# Fitting an antibody to an AraC family regulator

A binder that covers greasy and charged side chains at once must bury the first without leaving the second stranded, cut off from water and lacking a partner. This site, on an AraC family transcriptional regulator from Bacillota, posed that problem with isoleucines and leucines lying near lysines and an arginine. All structures and effects described here were computed, with predicted complexes judged at their interface, and none was measured.

Target sequence: MDKIYIKIINKTEDYIEENKHRKITLEDVANNINLSPYHFHRLFTKYSKETLNQFVTRMKMERSAMFLVVNKDITITEIAYKYGYTSSSSYNKAFKKYYGVSPTEYRKARMEKL

Starting antibody Fv: VH: EVQLQESGPSLVKPSQTLSLTCSVTGDPEFILIVSWIRKFPGNKLEYMGYIFFDDDIDYHPSLKSRISITRDTSKNQYYLQLNSVTTEDTATYYCASNNQYVWGAGTTVTVSS VL: DIVLTQSPATLSVTPGDSVSLSCRASQSISSLLHWYQQKSHESPRLLIKYASTLSSGIPSRFSGSGSGTDFTLSINSVETEDFGMYFCQQVYSERATFGGGTKLEIK

Predicted structure:
Amino acid sequence: MDKIYIKIINKTEDYIEENKHRKITLEDVANNINLSPYHFHRLFTKYSKETLNQFVTRMKMERSAMFLVVNKDITITEIAYKYGYTSSSSYNKAFKKYYGVSPTEYRKARMEKL
Amino acid sequence: EVQLQESGPSLVKPSQTLSLTCSVTGDPEFILIVSWIRKFPGNKLEYMGYIFFDDDIDYHPSLKSRISITRDTSKNQYYLQLNSVTTEDTATYYCASNNQYVWGAGTTVTVSS
Amino acid sequence: DIVLTQSPATLSVTPGDSVSLSCRASQSISSLLHWYQQKSHESPRLLIKYASTLSSGIPSRFSGSGSGTDFTLSINSVETEDFGMYFCQQVYSERATFGGGTKLEIK
């Protein structure tokens, strides 16, 4: 039972990672596993505490935060575009909403400590 | 590869229950939805209903009062029952895996008084 | 339910002709439409998925286009093995309904 859902989520996560540079819609993720948007939405809301948009955003925020710290020379603008944001301003806003600090502050805190 | 095959009677009398089995072979592990579809004389296709891998079910409203779709995961089999058949239920019946785009070969059922 | 209207009902052509088959949806279904071919005594075969993506193993003479409500299946230079029935299927809603079909026949 849960093993099929785990496979679906893993495929969806792989799709998001492969396509993180652009906007990802319900239709995109549903088509990736050959389900209608209706059936994907029903499945996702049955087993997940978050919406698809929240899930995609969380993945982008967490992955970009790790990438940001590991790659100290990458600019905030470059990361924003890498993760499908149309501007550094929109990325900064989403990042600050998610982490409570800007990407620059986040990188500085992680790189200075220890 | 996933393969589906329908089985059941080729002749059913009016007012009886039509019972069909869809057997899945090959690699059935990632089947999400199995649908039952029928093709009438004259080549019209009609969606009948589906069963989702978590046992969520939908039936076409025109059939809802007399259709039942079930499955047995241990046998990789899916079942269709259609109660109170009439000659208008004469058709070729298919099971299909929606997410694999695979159909069975079909089984022709004649309802004859 | 979403109604799919296919036209024409029958299309008579000579091998080598190029043809277009129409499918119109009663409401917008984005690009969530599949095209199937069914020959006599065979199960349906997927030709085009999601309006325009050619299915694996399908000859490139088949193509699909359209979005929203109006969809077209095109066959460049019809071959003798192409004669048969063609159905569109919408996969937008819970109930994946079918069009009435187009019969492609010789002459």

Numbering runs sequentially along each chain. Antibody residues are marked VH or VL, and each mutant was built on and compared with the current lead, the best design up to that point.

## VL CDR3 and the VH loops

The first edit, VL Ser93Gly, removed a side chain that only grazed target Ser36. It was predicted to boost binding, and this mutant became the current lead. Glycine lay lightly against target Ser36 and Tyr38. Such faint contacts explained little, although added backbone freedom may have helped the loop settle.

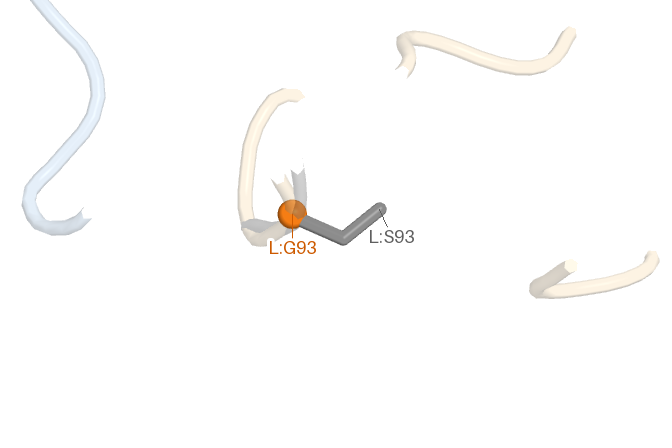
VL Ser93Gly, with no target residue near enough to draw; close-ups show old side chains in gray, new ones in orange and target residues in blue. These views use one predicted model apiece and draw its polar contacts as dashes; the text goes by what most predictions agree on, which may be fewer bonds.

The next mutant combined VH Ile33Trp, Tyr50Gln and Asp54Gly with VL Gly93Trp. On the target, the isoleucine had packed against Leu35 and His39, the tyrosine had hydrogen-bonded to His39, the aspartate had paired with Lys46, and the glycine had brushed Ser36 and Tyr38. Predicted binding fell sharply, and no reliable complex emerged. Crowding by the tryptophans or loss of the polar partners could have been responsible.

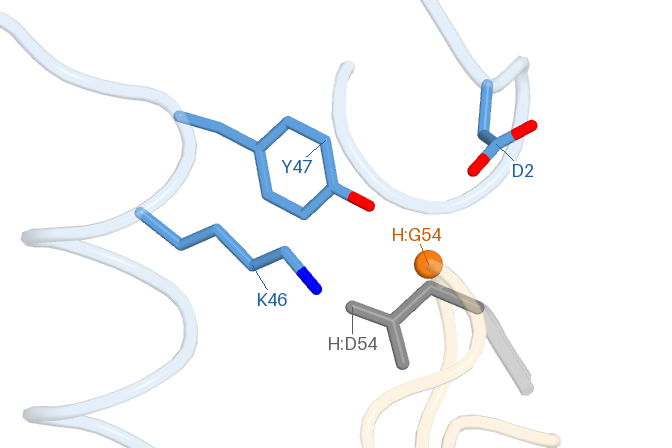
VH Asp54Gly with target Asp2, Lys46 and Tyr47.

VH Glu29Val replaced a residue that had formed a salt bridge with target Lys7 in the starting design but now only skimmed target Ile4. The edit was predicted to diminish binding greatly. The model could not place the antibody with confidence, a result that so slight a contact did not explain.

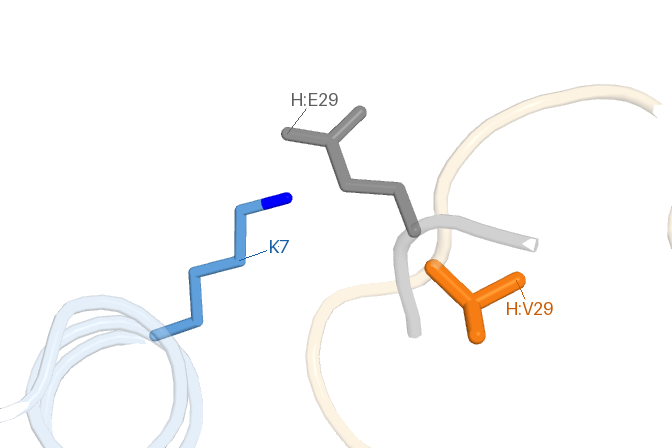
VH Glu29Val, laid onto the lead's pose, with target Lys7.

VL Glu94Arg reversed the charge of a residue that packed against and hydrogen-bonded to target Tyr38. A boost in binding was predicted, and the edit was carried forward. Arginine kept the packing and, though the bond to Tyr38 was absent in this model, its backbone bonded to target His39. VL Gly93 gained a backbone bond to target Ser36, while VH Tyr50 lost its bond to His39. The benefit may have come from a reseated loop more than from the charge itself.

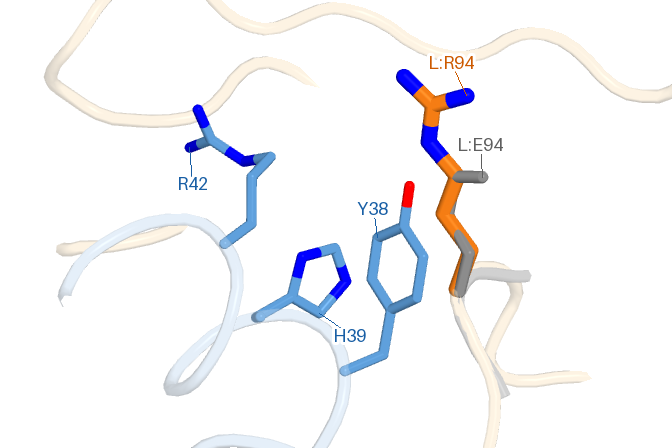
VL Glu94Arg with target Tyr38, His39 and Arg42.

VH Asp54Asn exchanged a carboxylate, by now paired with both target Arg42 and Lys46, for an amide. This was predicted to diminish binding severely, and no dependable pose was found. Asparagine has nearly the shape of aspartate but cannot form salt bridges, so the negative charge was probably what mattered.

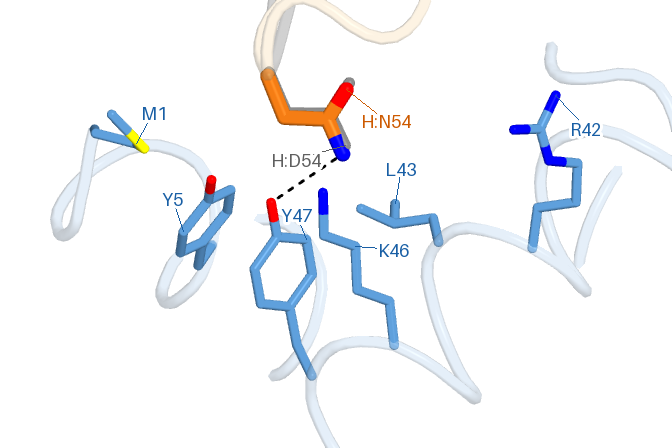
VH Asp54Asn with target Met1, Tyr5, Arg42, Leu43, Lys46 and Tyr47.

## The helical face around target Ile8

VH Phe30Asp put an acid in place of a ring that rested on target Lys7 and Lys11. Predicted binding was essentially unchanged, and the current lead stood. Aspartate made no lasting contact, and VH Ile33 slipped off target Leu35. The ring's packing apparently contributed little, and nearby lysines did not guarantee a salt bridge.

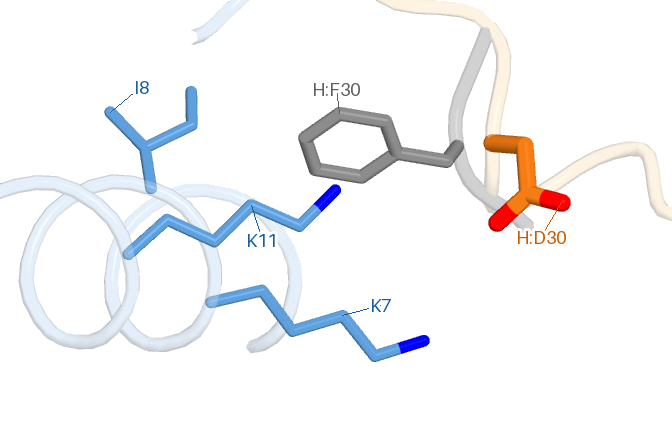
VH Phe30Asp with target Lys7, Ile8 and Lys11.

Four VH edits then came together: Phe30Trp, Ile31Val, Val34Leu and Phe52Met. VH Phe30 had lain on target Lys7 and Lys11, and VH Phe52 on target Leu35, His39 and Leu43, while the other two had no stable target contact. The mutant was predicted to boost binding and became the current lead.

Tryptophan reached target Ile8 as well as both lysines. Methionine kept His39 and Leu43 but left Leu35, the new valine and leucine stayed out of contact, and VL Gly93 lost its bond to target Ser36. Broader coverage by the indole or better internal packing could have helped, but no single edit could be credited.

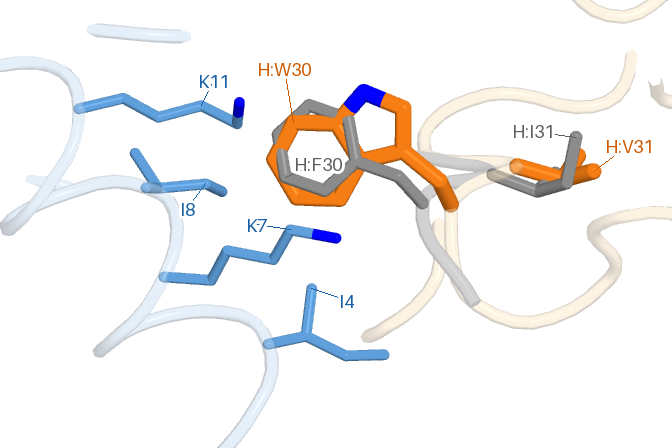
VH Phe30Trp and Ile31Val with target Ile4, Lys7, Ile8 and Lys11.

VH Phe53Trp enlarged a ring seated on target Ile4, Ile8 and Leu43. The prediction showed no real change in binding, so the edit was not kept. Tryptophan retained those contacts, added packing with target Asp2 and Tyr5, and hydrogen-bonded to Asp2. Phenylalanine may already have covered the useful part of this hydrophobic patch.

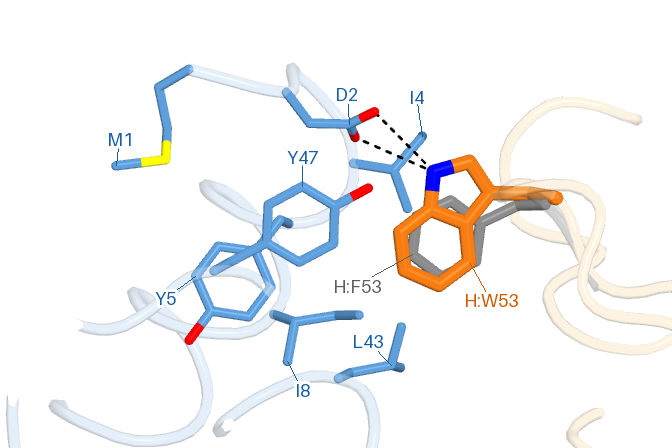
VH Phe53Trp with target Met1, Asp2, Ile4, Tyr5, Ile8, Leu43 and Tyr47.

## Around target His39 and Arg42

VH Ile33Lys introduced a charge where isoleucine packed against target Leu35 and His39. It was predicted to diminish binding. Lysine touched only His39, and VH Met52 lost target Leu43. The likely cost was holding a charged amine in a largely nonpolar spot with no acid to pair with.

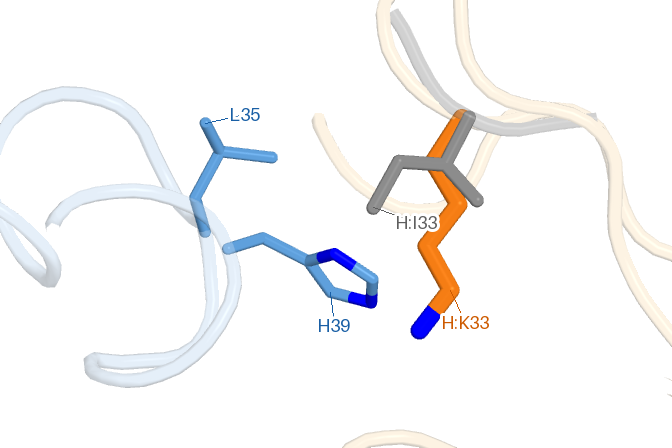
VH Ile33Lys with target Leu35 and His39.

VH Asp56Glu lengthened an acid that lay against target Arg42 and formed a salt bridge with it. Computed binding held steady, as did the current lead. Glutamate made the same interactions, presumably because the flexible arginine could accommodate either length.

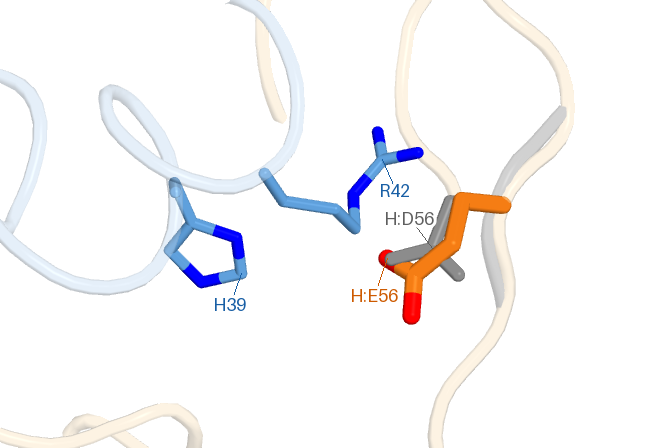
VH Asp56Glu with target His39 and Arg42.

Another mutant joined VH Ile33Pro and Tyr50Glu to VL Ser31Met and Arg94Lys. On the target, the isoleucine had touched Leu35 and His39, the tyrosine His39, and the serine, faintly, Glu27. The arginine bonded to His39 through its backbone and, in the current lead, to Tyr38 as well. A steep loss of binding was predicted, with no trustworthy pose. Proline may have distorted the loop, or glutamate may have been poorly suited to burial, but the causes could not be separated.

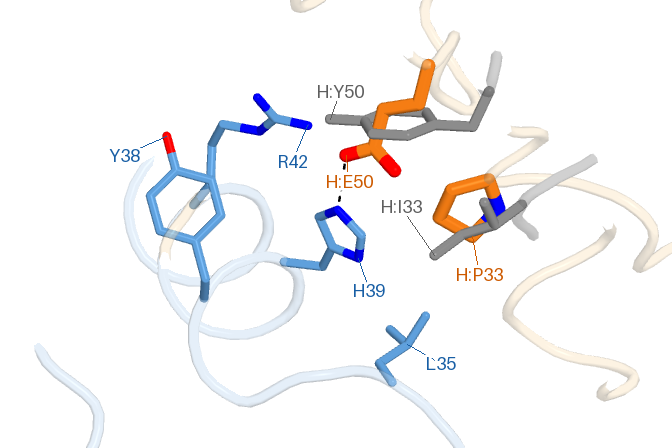
VH Ile33Pro and Tyr50Glu with target Leu35, Tyr38, His39 and Arg42.

VH Ile33His, Asp56Trp and Asn99Leu were tried with VL Ser30His. The original residues had engaged, respectively, target Leu35 and His39, Arg42, Asn34 and Glu27. Together the edits were predicted to diminish binding.

VH His33 made no consistent contact, and VH Trp56 spread over target Tyr38, His39 and Arg42 without the salt bridge. VH Leu99 kept the backbone bond to target Asn34, and VL His30 kept the bond to target Glu27. VH Tyr50 regained its bond to His39, but VL Arg94 lost its hydrogen bonds. The extra aromatic contact seemingly did not repay these losses.

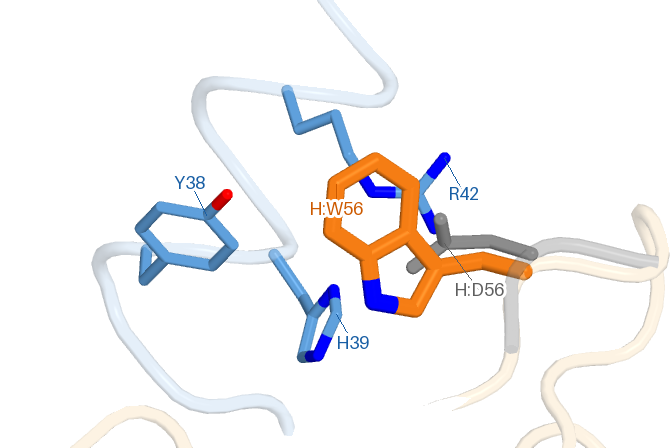
VH Asp56Trp with target Tyr38, His39 and Arg42.

Next came VH Phe53Ile, Asp56Glu and Tyr101Asn with VL Tyr92Phe. The phenylalanine had covered target Ile4, Ile8 and Leu43, and the aspartate had paired with target Arg42. VH Tyr101 had packed against and bonded to target Asn34, while VL Tyr92 had skirted target Ser36, Pro37 and Tyr38. The model predicted diminished binding.

VH Ile53 reached target Met1 but gave up Ile8, as did VH Leu32. VH Asn101 scarcely met Asn34, VL Phe92 remained peripheral, and VL Arg94 again lost its hydrogen bonds. VH Glu56 kept the salt bridge and added a bond to target Tyr38. Since that edit had been neutral alone, the smaller side chains at VH 53 and 101 were likelier causes.

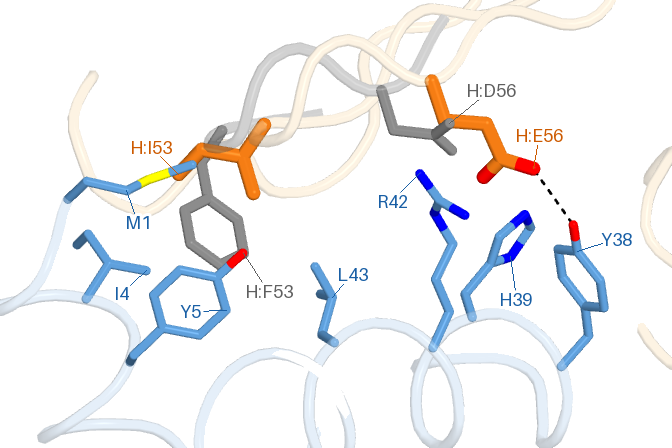
VH Phe53Ile and Asp56Glu with target Met1, Ile4, Tyr5, Tyr38, His39, Arg42 and Leu43.

## Near target Leu35 and Tyr38

VH Ile33Leu moved the branch point of the side chain lying on target Leu35 and His39. Binding was predicted to stay about the same, and the edit was set aside. Leucine touched only His39, while VH Met52 picked up Leu35, suggesting that nonpolar neighbors could share this surface.

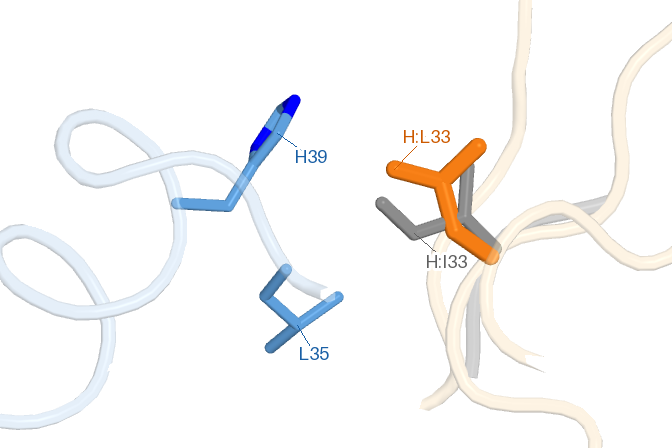
VH Ile33Leu with target Leu35 and His39.

VL Arg94Met removed the charge from the residue that packed against target Tyr38 and bonded to both Tyr38 and His39. It made no appreciable difference to predicted binding and was not adopted. Methionine lost the bond to Tyr38 but preserved the packing and the backbone bond to His39. The positive charge therefore appeared dispensable.

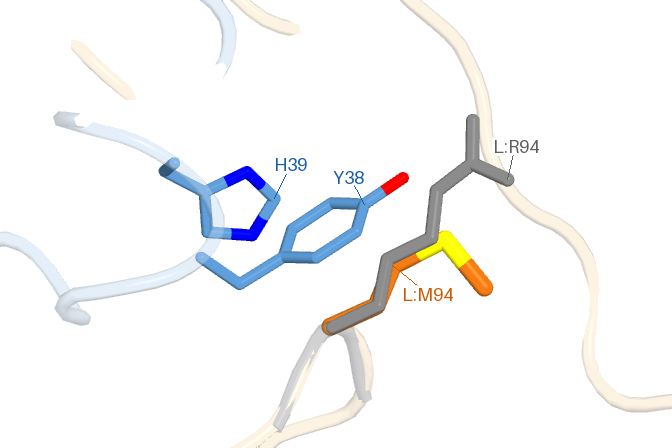
VL Arg94Met with target Tyr38 and His39.

VH Leu32Asp placed a carboxylate where leucine nestled against target Ile8 and Leu35. The edit was predicted to diminish binding drastically. Aspartate barely reached target Ile33 and Leu35, and VH Trp30 came away from target Lys7, Ile8 and Lys11. A new bond from VH Asn99 to the backbone of target Asn34 did not compensate. A charge facing this greasy surface probably dislodged the adjoining part of the loop.

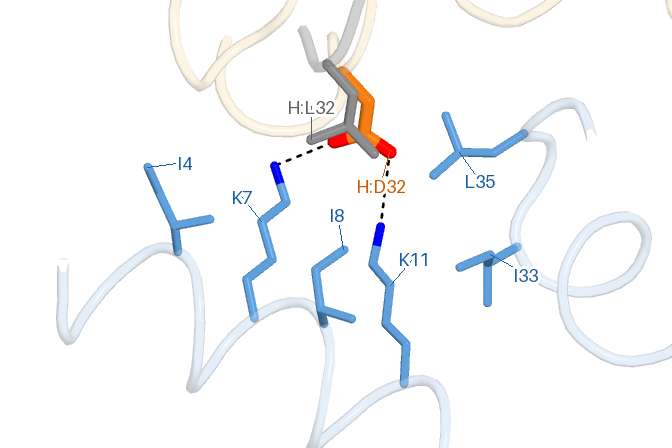
VH Leu32Asp with target Ile4, Lys7, Ile8, Lys11, Ile33 and Leu35.

VH Ile33Met, Asp56Glu and Tyr101Phe were combined with the reversion VL Arg94Glu. The outgoing residues had contacted, in that order, target Leu35 and His39, Arg42, Asn34, and Tyr38 and His39. Predicted binding remained level, leaving the current lead in place.

VH Glu56, VH Phe101 and VL Glu94 kept their packing without the former salt bridge or side-chain hydrogen bonds, and the backbone bond from VL 94 to His39 survived. VH Trp30 gained target Ile33, and VL Tyr50 bonded to target Asn34, so gains may have offset losses. VH Met33 touched only His39 and VH Met52 lost target Leu43, just as with lysine at VH 33, which pointed to charge as the source of that earlier penalty.

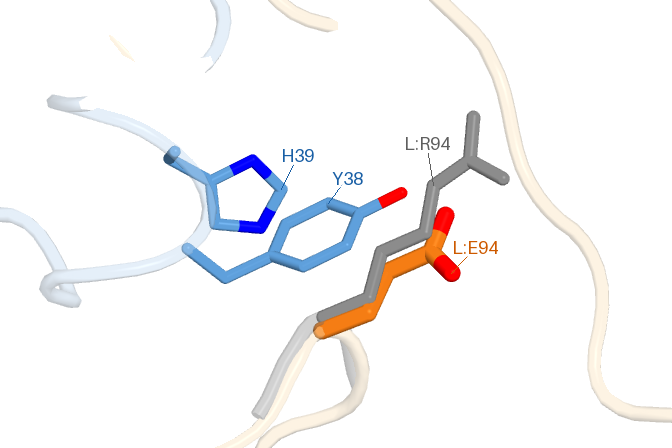
VL Arg94Glu with target Tyr38 and His39.

## The interface as a whole

The best design carried VH Phe30Trp, Ile31Val, Val34Leu and Phe52Met with VL Ser93Gly and Glu94Arg. It had a confidently modelled interface and was predicted to bind far better than the starting antibody.

Final sequence: VH: EVQLQESGPSLVKPSQTLSLTCSVTGDPEWVLILSWIRKFPGNKLEYMGYIMFDDDIDYHPSLKSRISITRDTSKNQYYLQLNSVTTEDTATYYCASNNQYVWGAGTTVTVSS VL: DIVLTQSPATLSVTPGDSVSLSCRASQSISSLLHWYQQKSHESPRLLIKYASTLSSGIPSRFSGSGSGTDFTLSINSVETEDFGMYFCQQVYGRRATFGGGTKLEIK

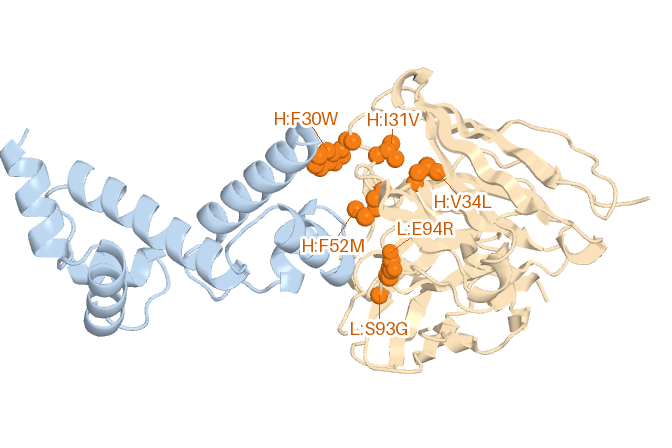
The final complex, with the target in pale blue, the binder in pale orange and side chains that differ from the start as orange spheres.

The predictions favored a nonpolar center over target Ile4, Ile8, Leu35, His39 and Leu43, supplied by leucine at VH 32, an uncharged aliphatic residue at VH 33 and an aromatic ring at VH 53. Tryptophan at VH 30 and methionine at VH 52 suited this surface, though they helped only as part of a tested group. Beside it, target Arg42 and Lys46 called for a negative charge at VH 54, while either acid served at VH 56.

In VL, the predictions favored glycine at 93 and, at 94, a side chain that packed against target Tyr38 while the backbone bonded to His39, with arginine and methionine about equal. Target Asn34 was met by the backbone of VH 99 and a ring at VH 101. The changes to avoid were a charge at VH 32 or 33, neutralizing VH Asp54 and, for reasons the contacts left unclear, valine in place of VH Glu29.